Shaping a minibinder against a secreted bacterial protein

The target was a secreted bacterial protein, or possibly one domain of it. Its site was a surface of strands and loops beside a short helical stretch, with both polar and hydrophobic side chains.

Target sequence: MTLKHTISIITFLFALPLIAQEPDPSEAFWNRLQSHCGNAYEGNLALPEEDESFGGKKLVMHIKSCSDSEIKIPFFVGDDKSRTWIFTKNNGILTLKHDHRHEDGSEDNINFYGGTASNTGKANIQFFPADVATQKMIPGAATNVWWVTLDDKTFTYNLRRLGTDRVFKVVMDITKPISTPEDPWGWVD

The starting binder had 63 residues and three helices: MSLSSLSSEDAEREEEILRQLLERLKEKYREYQENKGDPEKGKKILKEMKDILREIRNIVQNI

A model of the two together, with the target as the first chain:
């Protein structure tokens, strides 16, 4: 091999990563979710068709707090202001955790359960299988998979417990922002 | 310790938390009954009972 061929090969190898620079699907999802920051949206229970806790209730999400590594989304079920979805991004790894508060702002005894993404997903869908911390907190949730979708029209929040018929889905209409709701219980800016 | 042994210990802890919440709910119901003549106190106790019920539901539902 001549010096010119060796330089050509090395130059070609270093150029490939620069030319093939495509957005990571988890980064694309994160950036799209973050572009909704400040907005609140209404939605409905999609699954199950009948549910005593959520059926017939006004459902609201508020993309309330956003940083490069954390997005907090209060989720209101009628007058129940206990729930906040917490999305994190650390070293390209997404998590979803659940913050549940009492009316006085104190934490539930079992709190911050959820999942850690095991792959980069797609730009419009991310999966959060129950992580080890969640399995230890709630052994019955060991086969839980949460996932979220985000496209032009909707955000969806979904849960399935694998090995069971347990399924839950809410659909939020992101085409019609609403007025800013009140703070969830225990909110600290 | 095996994974099944760890899983059994974790299940026992979850069950103990649920049992403690149920006992607290029973205590609050008795307290509510004892204070029926005081509307403001009764209202506060009912809010505490709703929080306990919500917490029990969250452990079961995970949403």
């Amino acid at each position: 091999m001549t010096l010119k061929h060796t330089i050509s090969i090395i130059t070609f190898l270093f150029a490939l990563p620069l030319i093939a620079q495509e957005p990571d699907p988890s980064e694309a999802f994160w950036n799209r979710l973050q572009s909704h920051c400040g907005n609140a949206y209404e939605g409905n229970l999609a699954l199950p068709e009948e549910d005593e806790s959520f059926g017939g209730k006004k459902l609201v999400m508020h993309i309330k707090s956003c940083s490069d590594s954390e997005i907090k989304i209060p989720f209101f079920v009628g007058d129940d202001k206990s729930r906040t979805w917490i999305f994190t991004k650390n070293n390209g790894i997404l998590t979803l955790k659940h913050d549940h508060r009492h009316e006085d702002g104190s934490e539930d005894n079992i709190n911050f359960y959820g999942g850690t993404a095991s792959n980069t997903g797609k730009a419009n869908i991310q999966f959060f299988p129950a992580d080890v911390a969640t399995q230890k907190m709630i052994p019955g949730a060991a086969t839980n998979v949460w996932w979220v979708t985000l496209d032009d029209k909707t955000f969806t929040y979904n849960l399935r417990r694998l090995g069971t018929d347990r399924v839950f889905k809410v659909v939020m209409d992101i085409t019609k922002p609403i007025s800013t709701p009140e703070d969830p219980w225990g909110w600290v800016d | 310790m095996s994974l099944s042994s760890l899983s059994s210990e974790d299940a026992e802890r979850e069950e103990e938390i649920l049992r403690q919440l149920l006992e607290r709910l029973k205590e609050k119901y008795r307290e509510y009954q004892e204070n029926k003549g005081d509307p403001e106190k009764g209202k506060k106790i009912l809010k505490e009972m709703k929080d306990i019920l919500r917490e029990i539901r969250n452990i079961v539902q995970n949403i």

All structures and binding outcomes here were computed, not measured. Every substitution was made in the binder, on the best design so far.

1. E55I replaced a third-helix glutamate that hydrogen-bonded to target H102 and N109, close to the like charge of target D108. Honestly, the mutant looked like a step backward in predicted binding, and it was dropped. Isoleucine lay against target H102 and D108, but the lost hydrogen bonds probably outweighed any relief from repulsion.

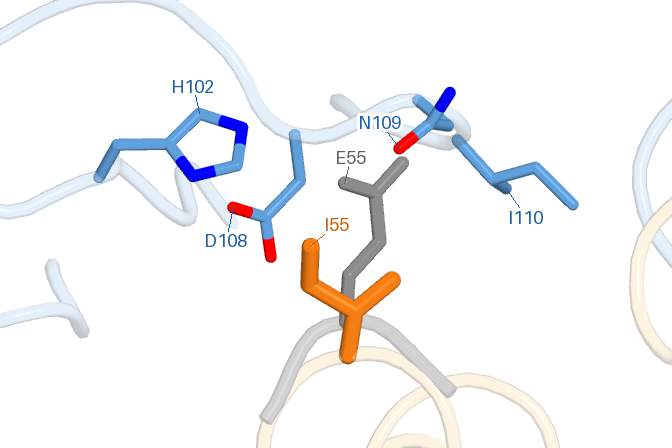
E55I near target H102, D108 and N109, with the old side chain gray, the new one orange and target residues blue. These views use one predicted model apiece and draw its polar contacts as dashes; the text counts only contacts that most of the models share.

2. S7I, E55H, V60D and N62Y came together. S7 had no lasting contact, V60 grazed target R161 and R166, E55 had its hydrogen bonds, and N62 bonded to target N144, R161 and W146. As I read the prediction, this was a large loss for binding. The binder could not be placed reliably, perhaps because two polar anchors changed at once.

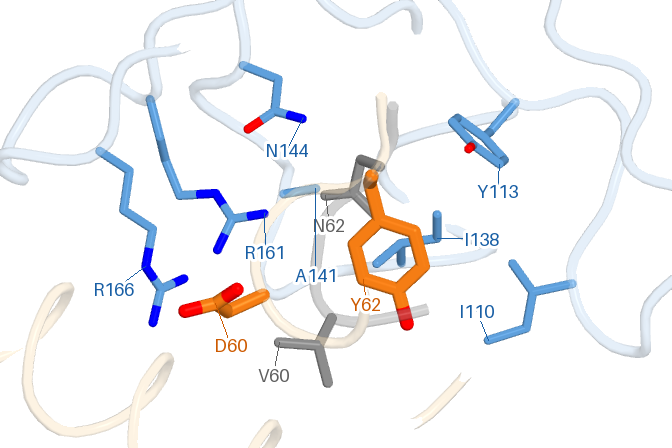
N62Y and V60D near target N144, R161 and R166.

3. R54P replaced a third-helix arginine that formed a salt bridge with target D80 and rested on target W185. Here was the deal: the variant was predicted to bind far worse. Its position was uncertain. Proline carries no charge and lacks the backbone NH that a helix needs, so it probably hurt both pairing and shape.

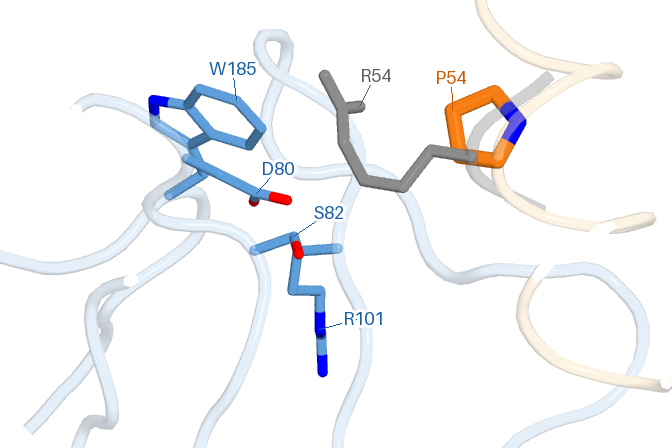
R54P near target D80 and W185.

4. I59E changed a third-helix isoleucine that leaned on target I110. Frankly, the mutant looked like a setback for predicted binding. No dependable arrangement emerged, plausibly because a carboxylate is costly to bury against a hydrocarbon side chain.

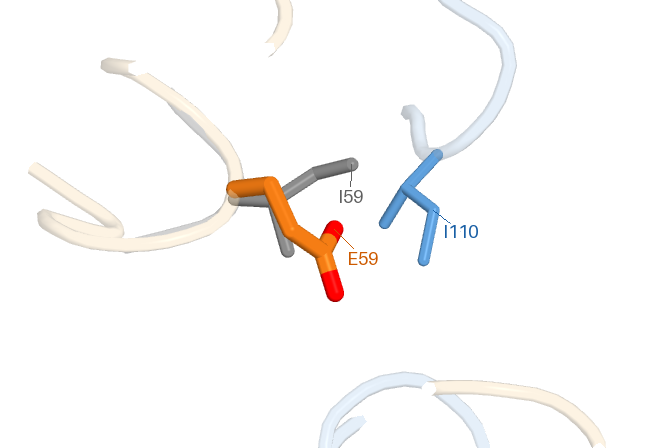
I59E beside target I110.

5. R57H altered a third-helix residue that only brushed target S53. To my eye, it was a gain for predicted binding, and it became the best design so far. Histidine also just brushed that serine, so local contacts did not explain the gain. Elsewhere, binder D51 traded a hydrogen bond to the target E103 backbone for one to target H102, and the binder I63 backbone gained one to target Y113.

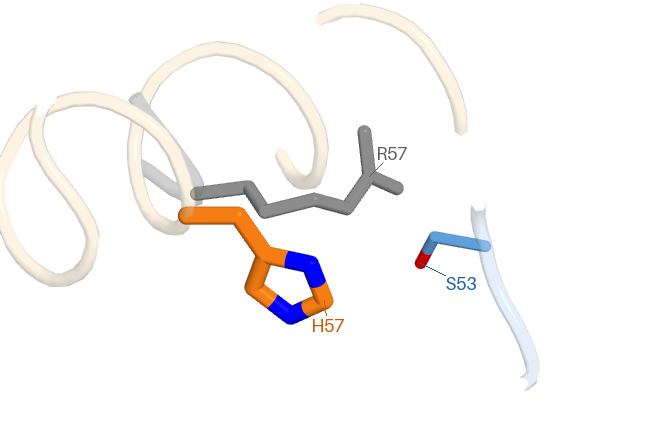
R57H near target S53.

6. I63Y enlarged the binder's last residue, which nestled against target F54 and F168 while its backbone bonded to target H100 and Y113. The upshot was weaker predicted binding, so isoleucine stayed. Tyrosine touched target F54, Y113 and F168 but lost those backbone bonds, suggesting that the larger ring displaced the tail.

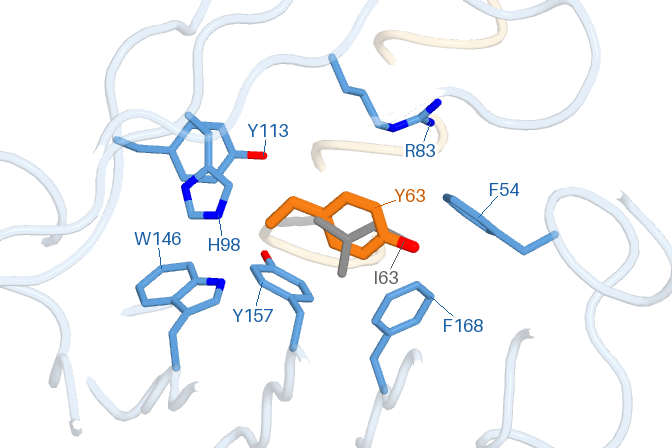
I63Y among target F54, Y113 and F168.

7. D10I, R13K, R54V and E55L were combined. In the second helix, D10 touched target K136 and P139, and R13 skimmed target K136. R54 now met target S82 and paired with target D108, next to E55's bonds. Honestly, this looked like a big step backward in predicted binding. No trustworthy placement remained; hydrocarbons at 54 and 55 probably suited the polar patch poorly, though neither was isolated.

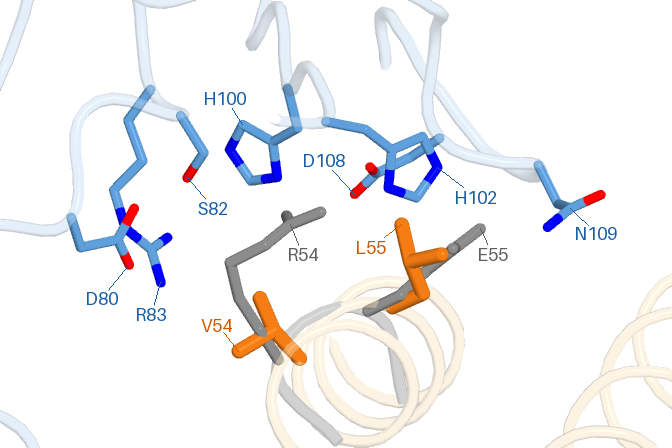
E55L and R54V laid onto the earlier pose, near target H102, D108 and N109.

8. D10P, R54Q, E55I and V60A revisited D10 by target K136, R54 by target D108, E55 by target H102 and N109, and the lightly engaged V60. The way I saw it, the set was a heavy loss for modelled binding. The pose was unresolved. E55I had already hurt alone, and losing the neighboring positive charge may have compounded that.

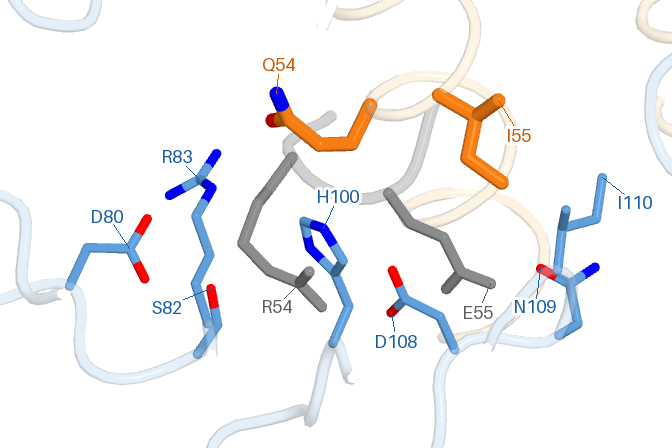
R54Q and E55I near target D108 and N109.

9. Q61F replaced a glutamine at the end of the third helix that scarcely reached target L159 and R166. Here was the deal: the variant was predicted to bind better, and it was carried forward. The ring settled against target R166, probably helping because an aromatic face pairs well with arginine's flat, charged group.

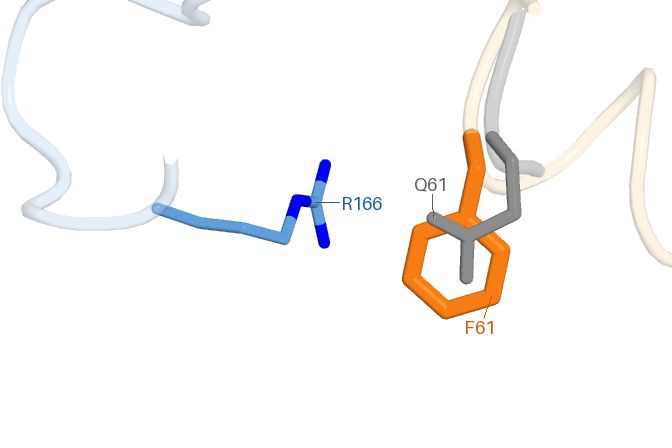
Q61F beside target R166.

10. D10N, D51G, E55N and N58D came as a set. Binder D10 touched target K136, binder D51 bonded to target H102, E55 to target N109, and N58 to target R83, H100 and Y113. Frankly, predicted binding looked much worse. The binder had no convincing placement. Glycine may have loosened the helix while the other changes disturbed its hydrogen bonds.

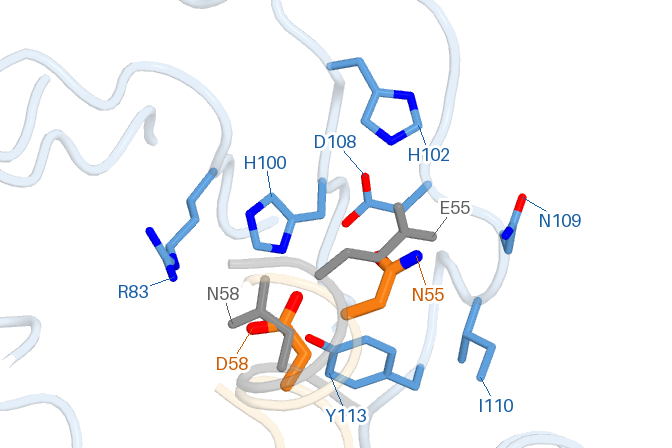
N58D and E55N near target R83, H100 and N109.

11. E16K reversed a second-helix charge that had no regular target partner. As I read it, this was a non-event for predicted binding, and it was not kept. Lysine found no partner either, consistent with a position outside the interface.

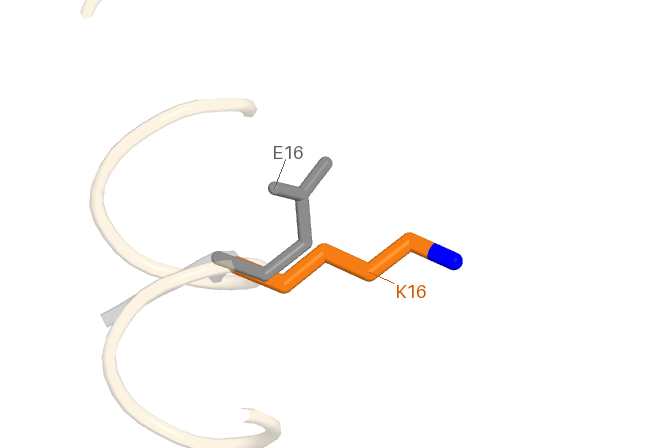
E16K, with no target residue close enough to draw.

12. L6F changed a first-helix leucine that made no consistent contact. The upshot was about the same predicted binding, so leucine remained. The ring reached target Q135 and K136, but this peripheral contact apparently added little.

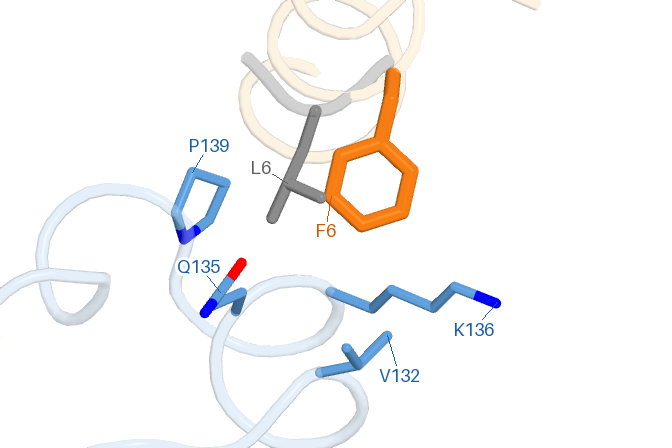
L6F near target Q135 and K136.

13. R24G, K47S, N58Q and N62D were tried together. R24 grazed target N109, K47 formed a salt bridge with target E103, and N58 and N62 held their hydrogen-bond networks. Honestly, the mutant looked like a major step backward in predicted binding. The binder shifted, and its second helix lost contacts. G24 had no steady partner, S47 bonded to target E103, Q58 kept only its bond to target H100, and D62 sat near the target's own D51. Lost bonds and repulsion probably both contributed.

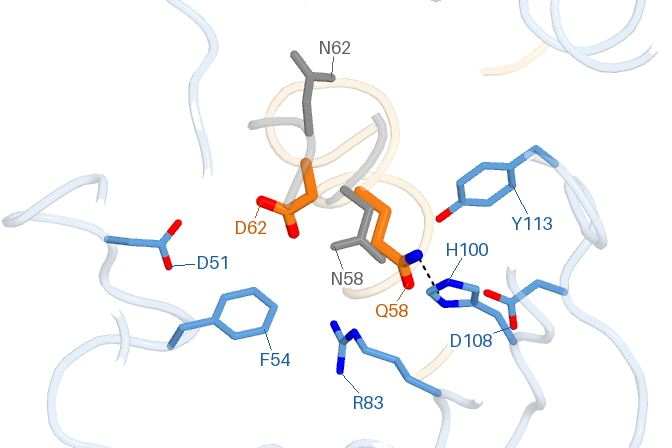
N62D and N58Q near target D51, R83 and H100, with the old binder laid onto the new pose.

14. L6S put a small polar residue in place of the unengaged first-helix leucine. To my eye, it made no real difference to predicted binding, and it was set aside. Serine had no stable contact either, again suggesting a tolerant position.

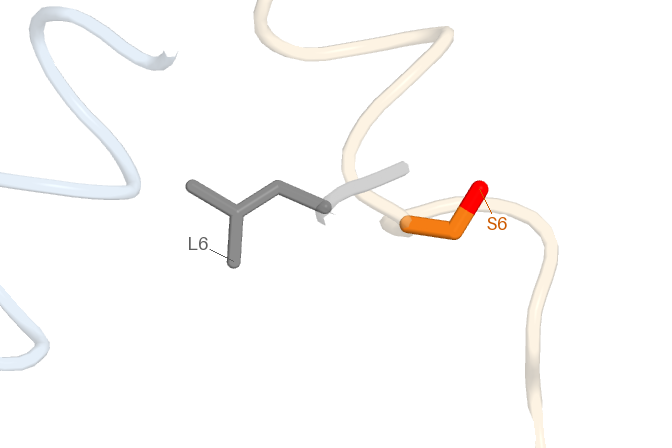
L6S, with the old binder laid onto the new pose and no target residue close enough to draw.

15. D10P, E14L, E16K and R24K all fell in the second helix. D10 touched target K136, E14 lay against target I138 and P139, E16 was free, and R24 brushed target N109. Here was the deal: predicted binding improved, and all four were kept. P10 still met target K136, L14 rested on target I110 and I138, and neither lysine engaged. Leucine plausibly suited those isoleucines better than glutamate had, although its effect was not isolated.

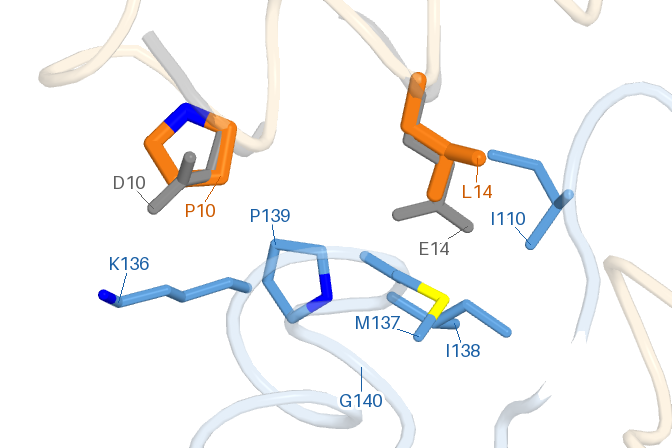
E14L and D10P near target I110, K136 and I138.

16. A11L, L14R, R54K and I59F followed. A11 skimmed target P139, L14 and I59 shared target I110, and R54 paired with target D108. Frankly, the mutant looked far poorer in predicted binding. Its placement was unreliable. Added charge and bulk may have spoiled the hydrophobic patch, and lysine may have been an imperfect stand-in for arginine.

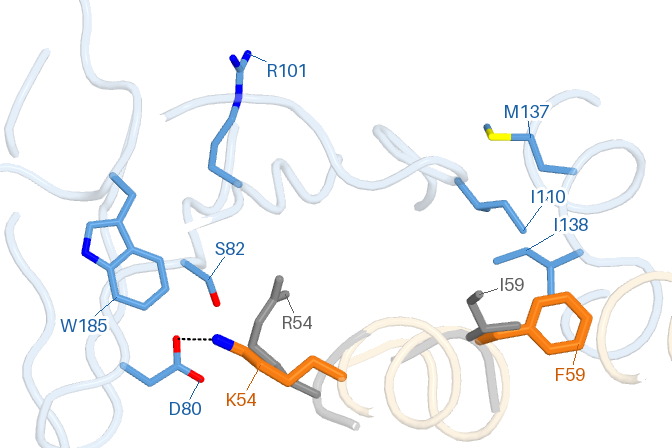
R54K and I59F near target D80, S82 and I110.

17. Q20N shortened a second-helix side chain with no persistent target contact. The way I saw it, predicted binding was essentially unchanged, and glutamine stayed. Asparagine was equally unengaged, which probably explained the tie.

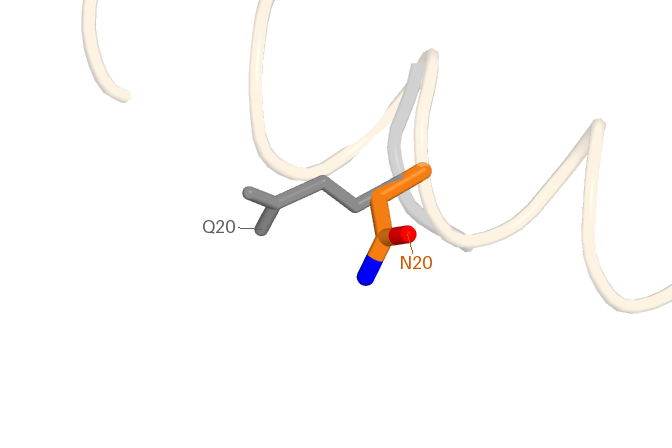
Q20N, with no target residue close enough to draw.

Design 15 was the best overall, carrying D10P, E14L, E16K, R24K, R57H and Q61F. Its predicted binding was far better than the starting design's, and its interface was modelled with confidence.

Final sequence: MSLSSLSSEPAERLEKILRQLLEKLKEKYREYQENKGDPEKGKKILKEMKDILREIHNIVFNI

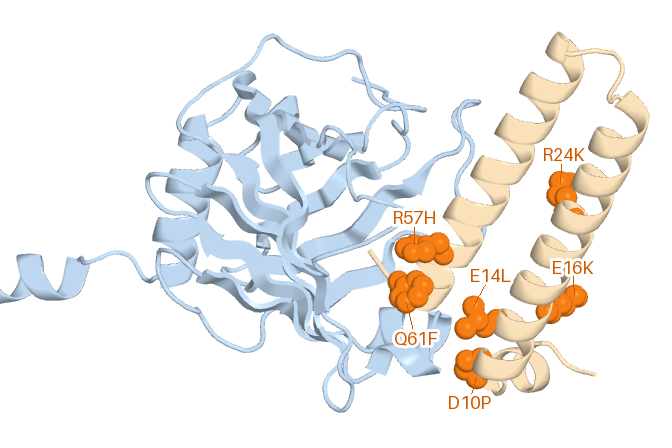
The final complex, with the target pale blue, the binder pale orange and side chains that differ from the start as orange spheres.

The predictions favored a polar face on the binder's third helix: K47 and D51 toward target E103 and H102, R54 toward target D108, and E55 bonding to target H102 and N109. Binder N58 bonded to target R83 and H100, and binder N62 to target N144, R161 and W146, though these two were only ever changed in groups.

They also favored aliphatic side chains at binder 14, 17 and 59 around target I110 and I138, an aromatic ring at 61 against target R166, and isoleucine at 63 against target F54 and F168. Histidine was preferred to arginine at 57 for unclear reasons, while positions 6, 16 and 20 mattered little. The predictions argued against proline at 54, isoleucine at 55, an acid at 59, tyrosine at 63, and changing several polar anchors at once.